Biochemist: The target is riboflavin kinase from Betaproteobacteria: MTPLAMPVEGTVTFGLGEGAGFASLPWLVEQIVAKLGYVPYPGTLNLLMHGENWRLARESMAGATGVAIEPATGFCRAKCFGAELAGGLLATAVVPEVDGYPADKLELLAAVSVRDSLGLHDGDPLRLTLAVV

The starting design is a 76-residue minibinder: NSSYLYLYDMPFGGMPDPKQNPEAAEEFNEVLIPIFEDPSLLDDPETKKELDKLFEKFPDYKEPMEQLLDAIKANQ

Predicted complex (target, then binder):
Amino acid sequence: MTPLAMPVEGTVTFGLGEGAGFASLPWLVEQIVAKLGYVPYPGTLNLLMHGENWRLARESMAGATGVAIEPATGFCRAKCFGAELAGGLLATAVVPEVDGYPADKLELLAAVSVRDSLGLHDGDPLRLTLAVV
Amino acid sequence: NSSYLYLYDMPFGGMPDPKQNPEAAEEFNEVLIPIFEDPSLLDDPETKKELDKLFEKFPDYKEPMEQLLDAIKANQ
Repeated sequence: MTPLAMPVEGTVTFGLGEGAGFASLPWLVEQIVAKLGYVPYPGTLNLLMHGENWRLARESMAGATGVAIEPATGFCRAKCFGAELAGGLLATAVVPEVDGYPADKLELLAAVSVRDSLGLHDGDPLRLTLAVV
Repeated sequence: NSSYLYLYDMPFGGMPDPKQNPEAAEEFNEVLIPIFEDPSLLDDPETKKELDKLFEKFPDYKEPMEQLLDAIKANQ
């Protein structure tokens, strides 16, 4: 099965998941390690996505299987897709399966701080390629 | 409007599923967002009283929520 490579662009923005330690939840860390093969940096990079390419990628991801993340009881499922950033930095796009999650929001996990590794600040543009399967 | 801002900024993994309990999702998110912004609120007596009221009202959420709050605290 060959992933569909989908280039998209967003703007780095503030998001509560960056500093709140969500990527350190034991049930999440265990699944990222087991299913994706890395220990996540304990925070997401948050993007405000825009443009036609994002609209198409969002529709494609909604219909795709991805890699499922099973939540604690009472919380929402998410599914994950590969992402490639500048310089070949690999990340994971995490897409919650919950009504009301903003349509233009995208959170990235990685083994490192994406913000620090790429020298990013809020308002900076960021291009990436999603691997939708 | 701070309600609008909170909806826009909600992190994945910390969102109780409104399909399972829309009232719990709304009420916990209102308490959680300030904690995500300032984890030192986990030591604040007023915040603890609000959490205890929600755990009494929604007892099935206590254990999974405490796990989330412990993770937040451990990363500070």

Where does it sit?

Structural biologist: Binder P11 and F12 lie in a largely hydrophobic site that includes target F22, L28 and T44. The rest of their loop follows target G74 to C76, while binder helices cover target L16 and L25. All structures and binding outcomes here come from computation, with nothing measured.

Biochemist: With Y to F at position 8, D to N at 17 and F to L at 36, is binding tightened or loosened?

Structural biologist: Predicted to loosen, so the start remains the running best. Binder D17 originally hydrogen-bonds to target G74, F36 covers target L16, A20 and F22, and Y8 is peripheral. The variant has no reliable pose, leaving the cause open.

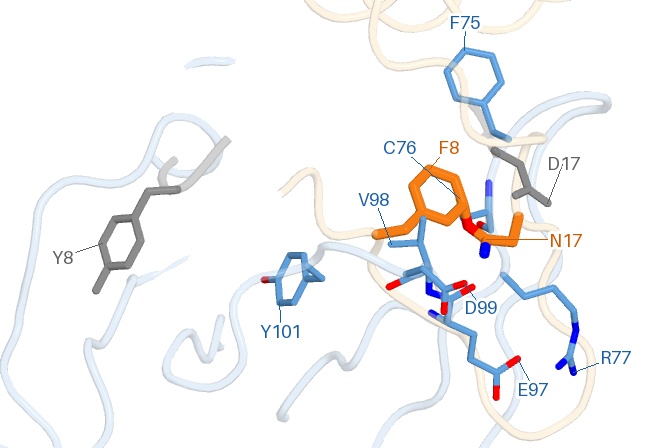
Y to F at 8 and D to N at 17, overlaid on the earlier pose near target F75 and C76, with old side chains gray, new ones orange and target residues blue. The close-ups each come from a single predicted structure, whose polar contacts are dashed; some don't hold up in repeat predictions, and the text doesn't count them.

Biochemist: Should I expect a boost from L to D at position 7, M to Q at 15 and F to E at 36?

Structural biologist: No, expect little change. Polar Q15 loses methionine's contacts with target V98 and Y101, and E36 keeps only target L16. D7 meets target P102 and binder D9 gains a backbone hydrogen bond to target L16, perhaps compensating.

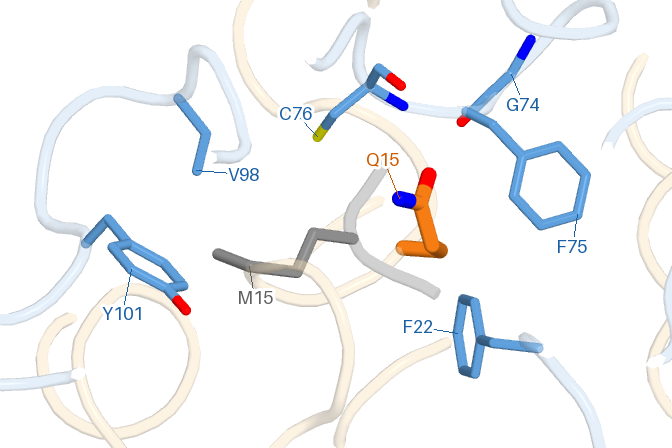
M to Q at 15, near target C76, V98 and Y101.

Biochemist: My budget covers only improvements. Does L to F at position 7 with D to N at 17 qualify?

Structural biologist: It doesn't; predicted binding is flat. Position 7 goes from grazing the target to no lasting contact. N17 loses target F75 but keeps the backbone bond to G74, which needs no side-chain charge.

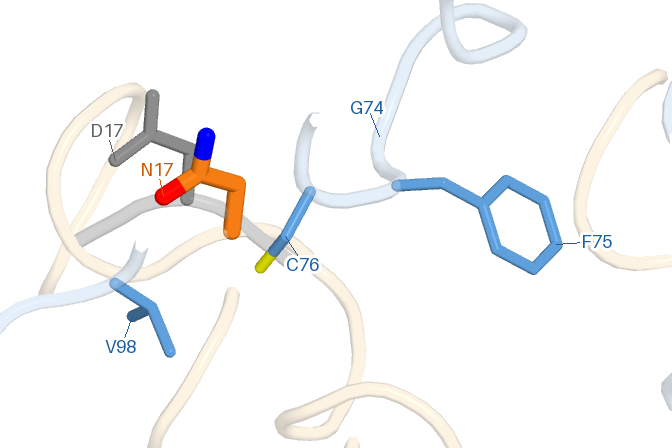
D to N at 17, beside target G74 to C76.

Biochemist: Do D to S at position 17 and I to V at 72 tighten or loosen binding?

Structural biologist: They loosen it in the model, and the pose becomes uncertain. Binder I72 only brushes target A20 beforehand. Serine may support the loop along target G74 less well than aspartate or asparagine, but neither substitution is isolated.

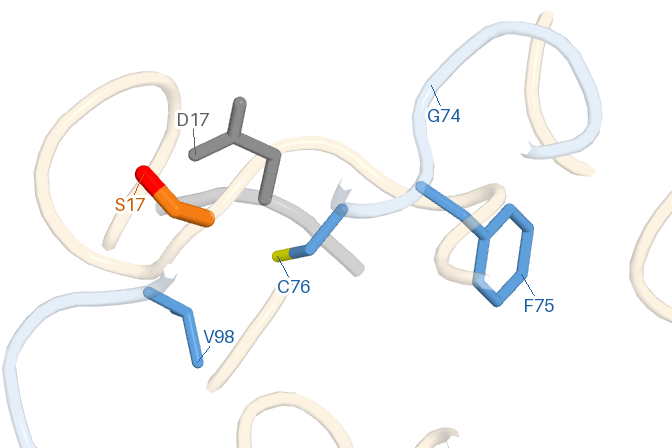
D to S at 17, overlaid on the earlier pose near target G74 to C76.

Biochemist: Would P to F at position 16, D to N at 17 and A to V at 71 boost binding?

Structural biologist: No, expect about the same. Binder F16 trades target F75 for G74, N17 keeps its backbone bond, and bulkier V71 adds target G21 and S24 to L25. Binder K19 also pairs with target D99, without evident net benefit.

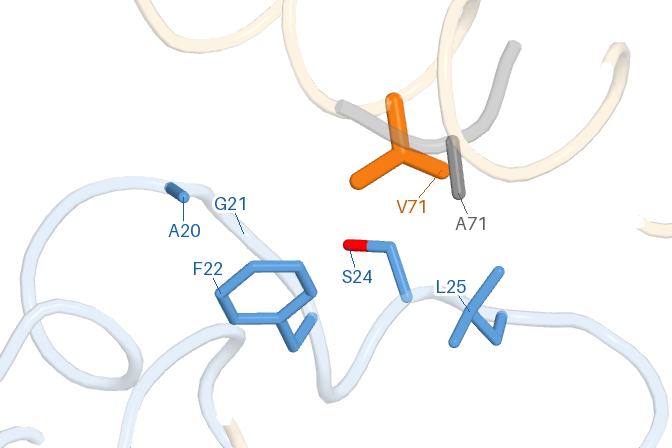
A to V at 71, near target G21, S24 and L25.

Biochemist: Is D to N at position 9 with K to R at 19 worth funding?

Structural biologist: No, predicted binding falls sharply, with no dependable pose. Binder D9 originally rests on target L16, and K19 skims target D99. Those contacts don't explain such a loss from conservative substitutions.

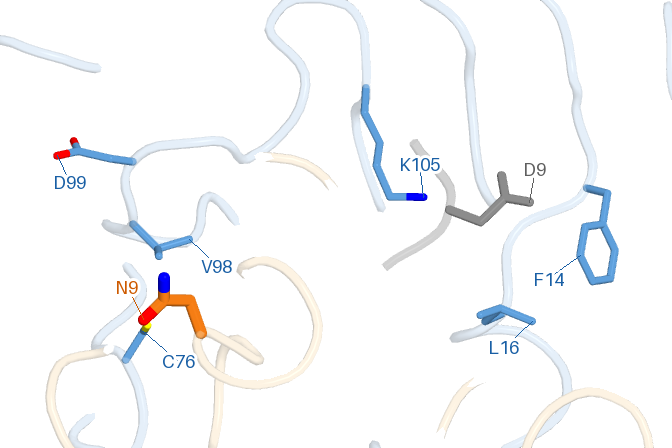
D to N at 9, overlaid on the earlier pose near target L16.

Biochemist: Tighter or looser with L to A at position 7, Y to F at 8 and F to E at 12?

Structural biologist: Much looser, by the prediction, and the placement is unclear. Binder L7 and Y8 start out marginal, whereas F12 nestles against target L28, T44, V94 and P96. Burying a charge there is costly, making E12 my suspect, though unproven.

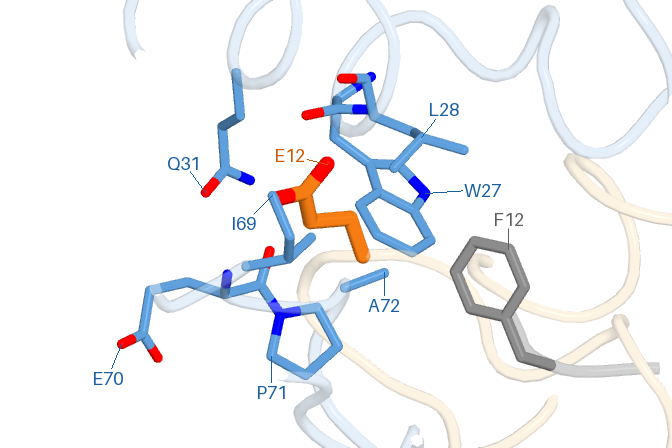
F to E at 12, overlaid on the earlier pose with target W27 and L28.

Biochemist: Should L to R at position 7 and I to L at 72 give a boost?

Structural biologist: No change is expected. Binder R7 brushes target K105 instead of G100 and P102, and L72 stays lightly against target A20. New polar contacts to target L16 and D99 appear elsewhere, to little effect.

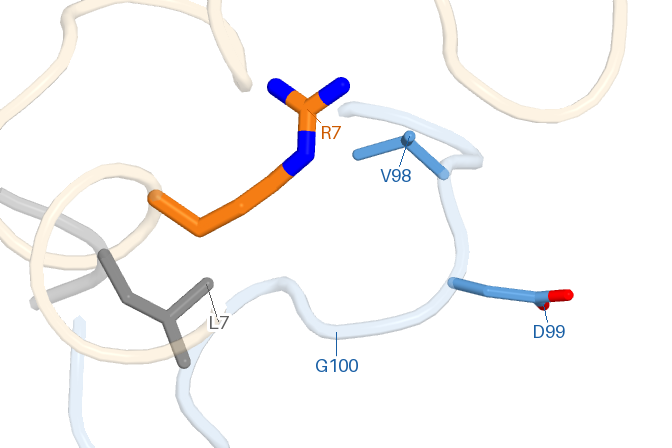
L to R at 7, near target V98 to G100.

Biochemist: Does Y to L at position 8 with P to F at 11 make my budget?

Structural biologist: It doesn't; computed binding drops and no trustworthy pose emerges. Binder P11 fits against target L16, G17 and F22, where phenylalanine could crowd the site or relax the loop. Losing Y8, near target P102, might also matter.

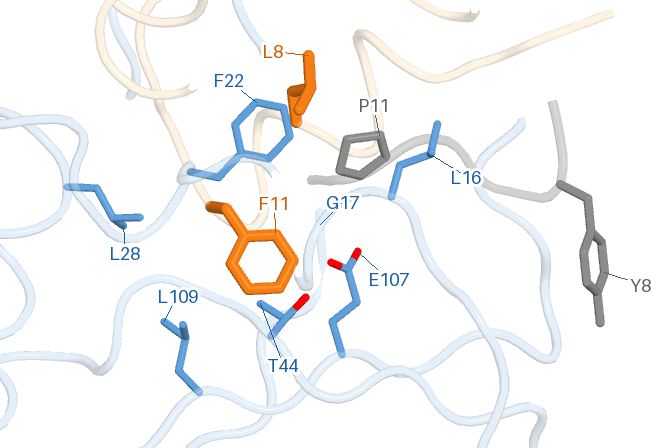
P to F at 11 and Y to L at 8, overlaid on the earlier pose near target L16 and F22.

Biochemist: Which way does binding go with P to L at position 18 and P to E at 64?

Structural biologist: Looser, the model suggests, with the pose in doubt. The binder's prolines touch target V98 and F75, respectively. Replacing them may sacrifice rigidity as well as nonpolar contact.

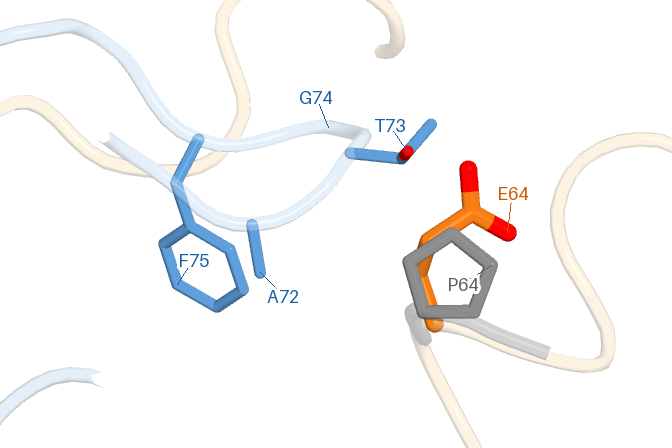
P to E at 64, near target T73 to F75.

Biochemist: Can I expect a boost from F to Y at position 36 and Q to E at 67?

Structural biologist: Yes, a boost is likely, and this becomes the running best. Binder Y36 keeps target L16 and A20 but loses F22. E67 settles against target L25 and P26, which glutamine only grazes. That closer fit may help, though the credit can't be divided.

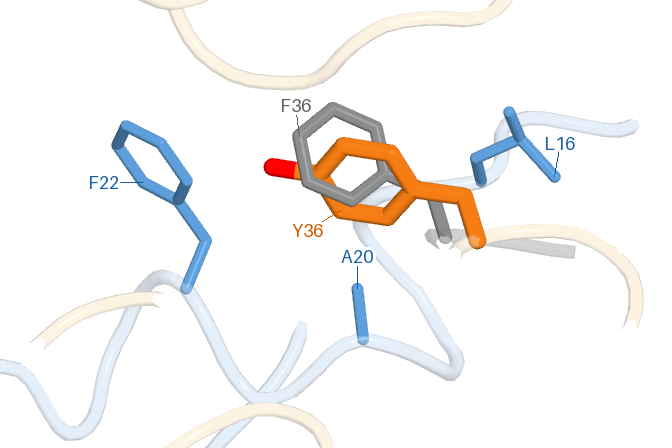
F to Y at 36, near target L16, A20 and F22.

Biochemist: Does M to L at position 15 with Y to F at 36 qualify for funding?

Structural biologist: No, predicted binding goes down. In the running best, binder M15 lies on target G74 and F75; branched leucine hardly reaches them. F36 lacks tyrosine's contact with target A20, and binder M10 loses a backbone bond to target K105.

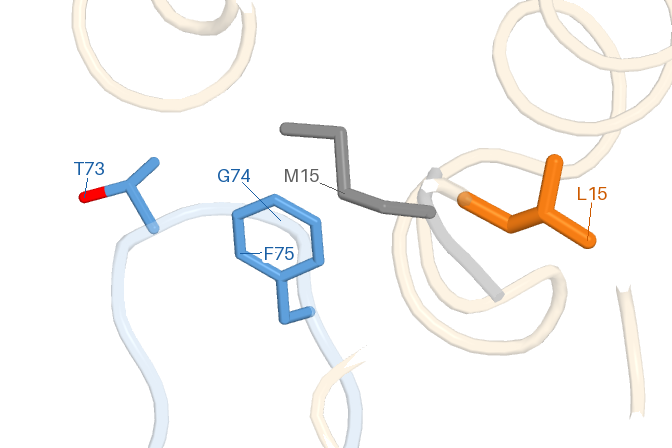
M to L at 15, beside target G74 and F75.

Biochemist: With F to M at position 12 and Y to L at 36, tightened or loosened?

Structural biologist: Greatly tightened, as modelled, so both carry forward. Binder M12 gives up target T44 and V94, gains A23, and keeps F22, L28, L109 and the backbone bond to E107. L36 trades target A20 for F22. Flexible methionine may fit the pocket better; leucine also appears in the first, weaker variant, so it guarantees nothing.

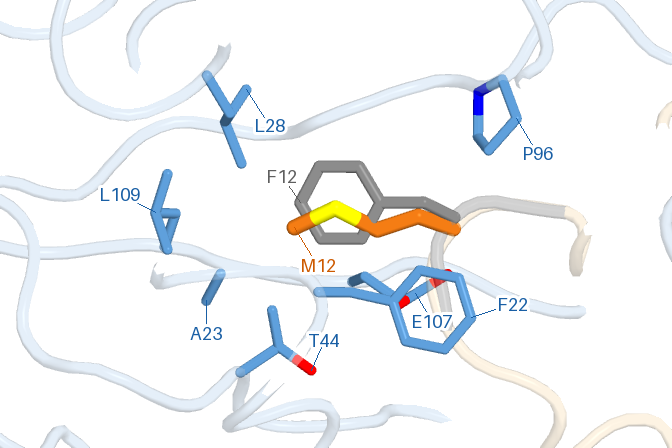
F to M at 12, among target F22, A23, L28 and L109.

Biochemist: Should I expect a boost from L to Y at position 5 and M to I at 15?

Structural biologist: No, expect a steep decline. Neither residue at binder position 5 holds the target. I15 loses target G74 and only skims F75, suggesting that branching suits this stretch poorly.

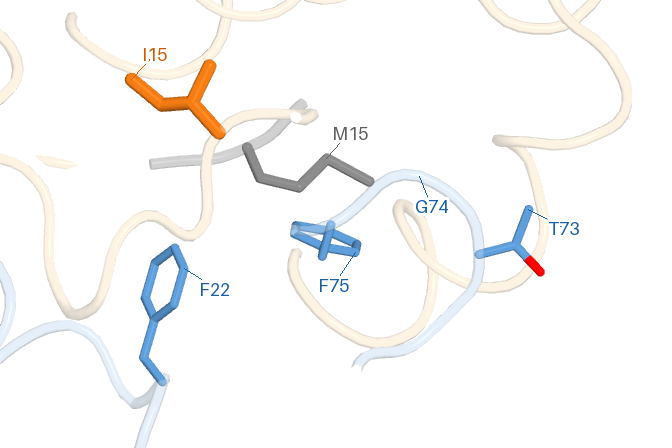
M to I at 15, beside target G74 and F75.

Biochemist: Would L to E at position 5, E to K at 50 and E to Q at 66 earn a place in the budget?

Structural biologist: Yes, predicted binding goes up, giving a new running best. None has a lasting target contact before or after, so the effect is presumably indirect. Binder Y8 does gain contact with target L48 and a hydrogen bond to D104.

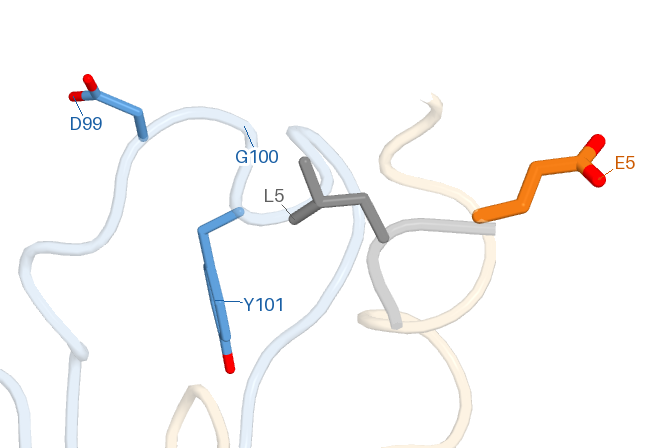
L to E at 5, with target D99 to Y101.

Biochemist: Do M to F at position 15, E to Q at 67 and A to V at 71 tighten or loosen things?

Structural biologist: Seemingly neither, in the model. Binder F15 preserves contact with target G74 and F75, Q67 still meets target P26, and V71 adds target S24. The charge at 67 looks dispensable here.

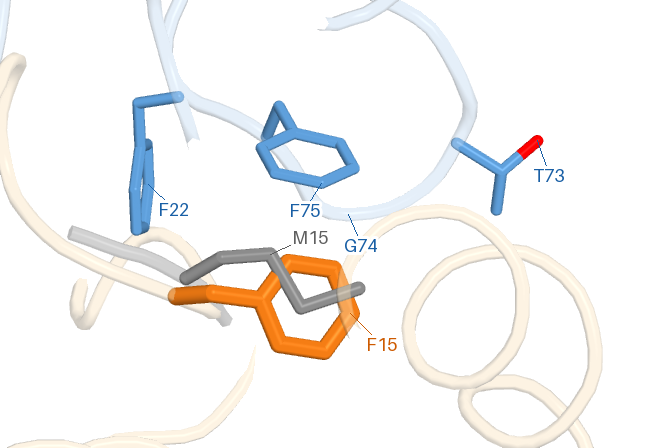
M to F at 15, beside target G74 and F75.

Biochemist: Is a boost likely from M to V at position 12 and E to D at 67?

Structural biologist: No, expect a large decline. Binder V12 touches only target V94, losing methionine's pocket contacts and the E107 bond. D67 slips off target P26, and binder Y8 loses target L48 and D104. Both replacements may simply be too short.

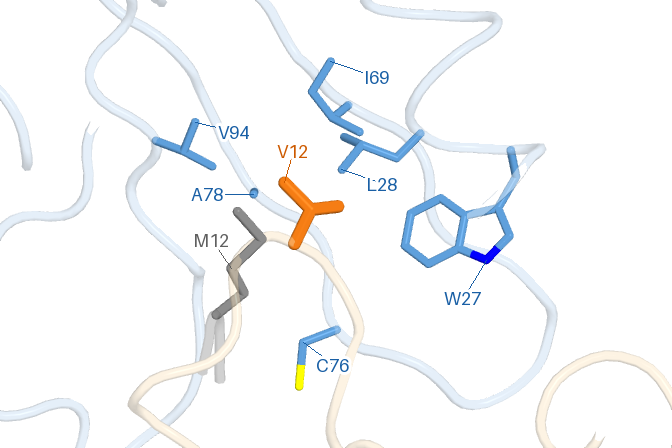
M to V at 12, with the old binder overlaid on the new pose, near target L28 and V94.

Biochemist: Which design comes out best overall?

Structural biologist: The one carrying E5, M12, L36, K50, Q66 and E67, confidently modelled and predicted to bind far better than the start: NSSYEYLYDMPMGGMPDPKQNPEAAEEFNEVLIPILEDPSLLDDPETKKKLDKLFEKFPDYKEPMQELLDAIKANQ

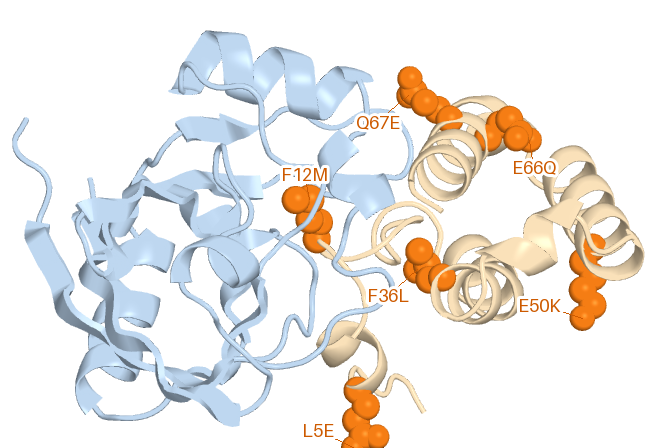
The final complex, target pale blue and binder pale orange, with side chains that differ from the start as orange spheres.

Biochemist: So what does this target want from a binder?

Structural biologist: The predictions favor a long hydrophobic side chain at binder position 12, with methionine against target F22, A23, L28 and L109. Around it they favor backbone hydrogen bonds to target L16, G74, K105 and E107, Y8 reaching target D104, and P11 and L68 on target F22. Position 15 suits methionine or phenylalanine, 17 aspartate or asparagine, and 67 glutamate or glutamine. The best design has leucine at 36, covering target L16 and F22, though that position tolerates variety.

They disfavor charged or short residues at 12, leucine or isoleucine at 15, and replacing Y8, D9 or the prolines at 11, 18 and 64. Each warning is tentative, since every substitution comes with others.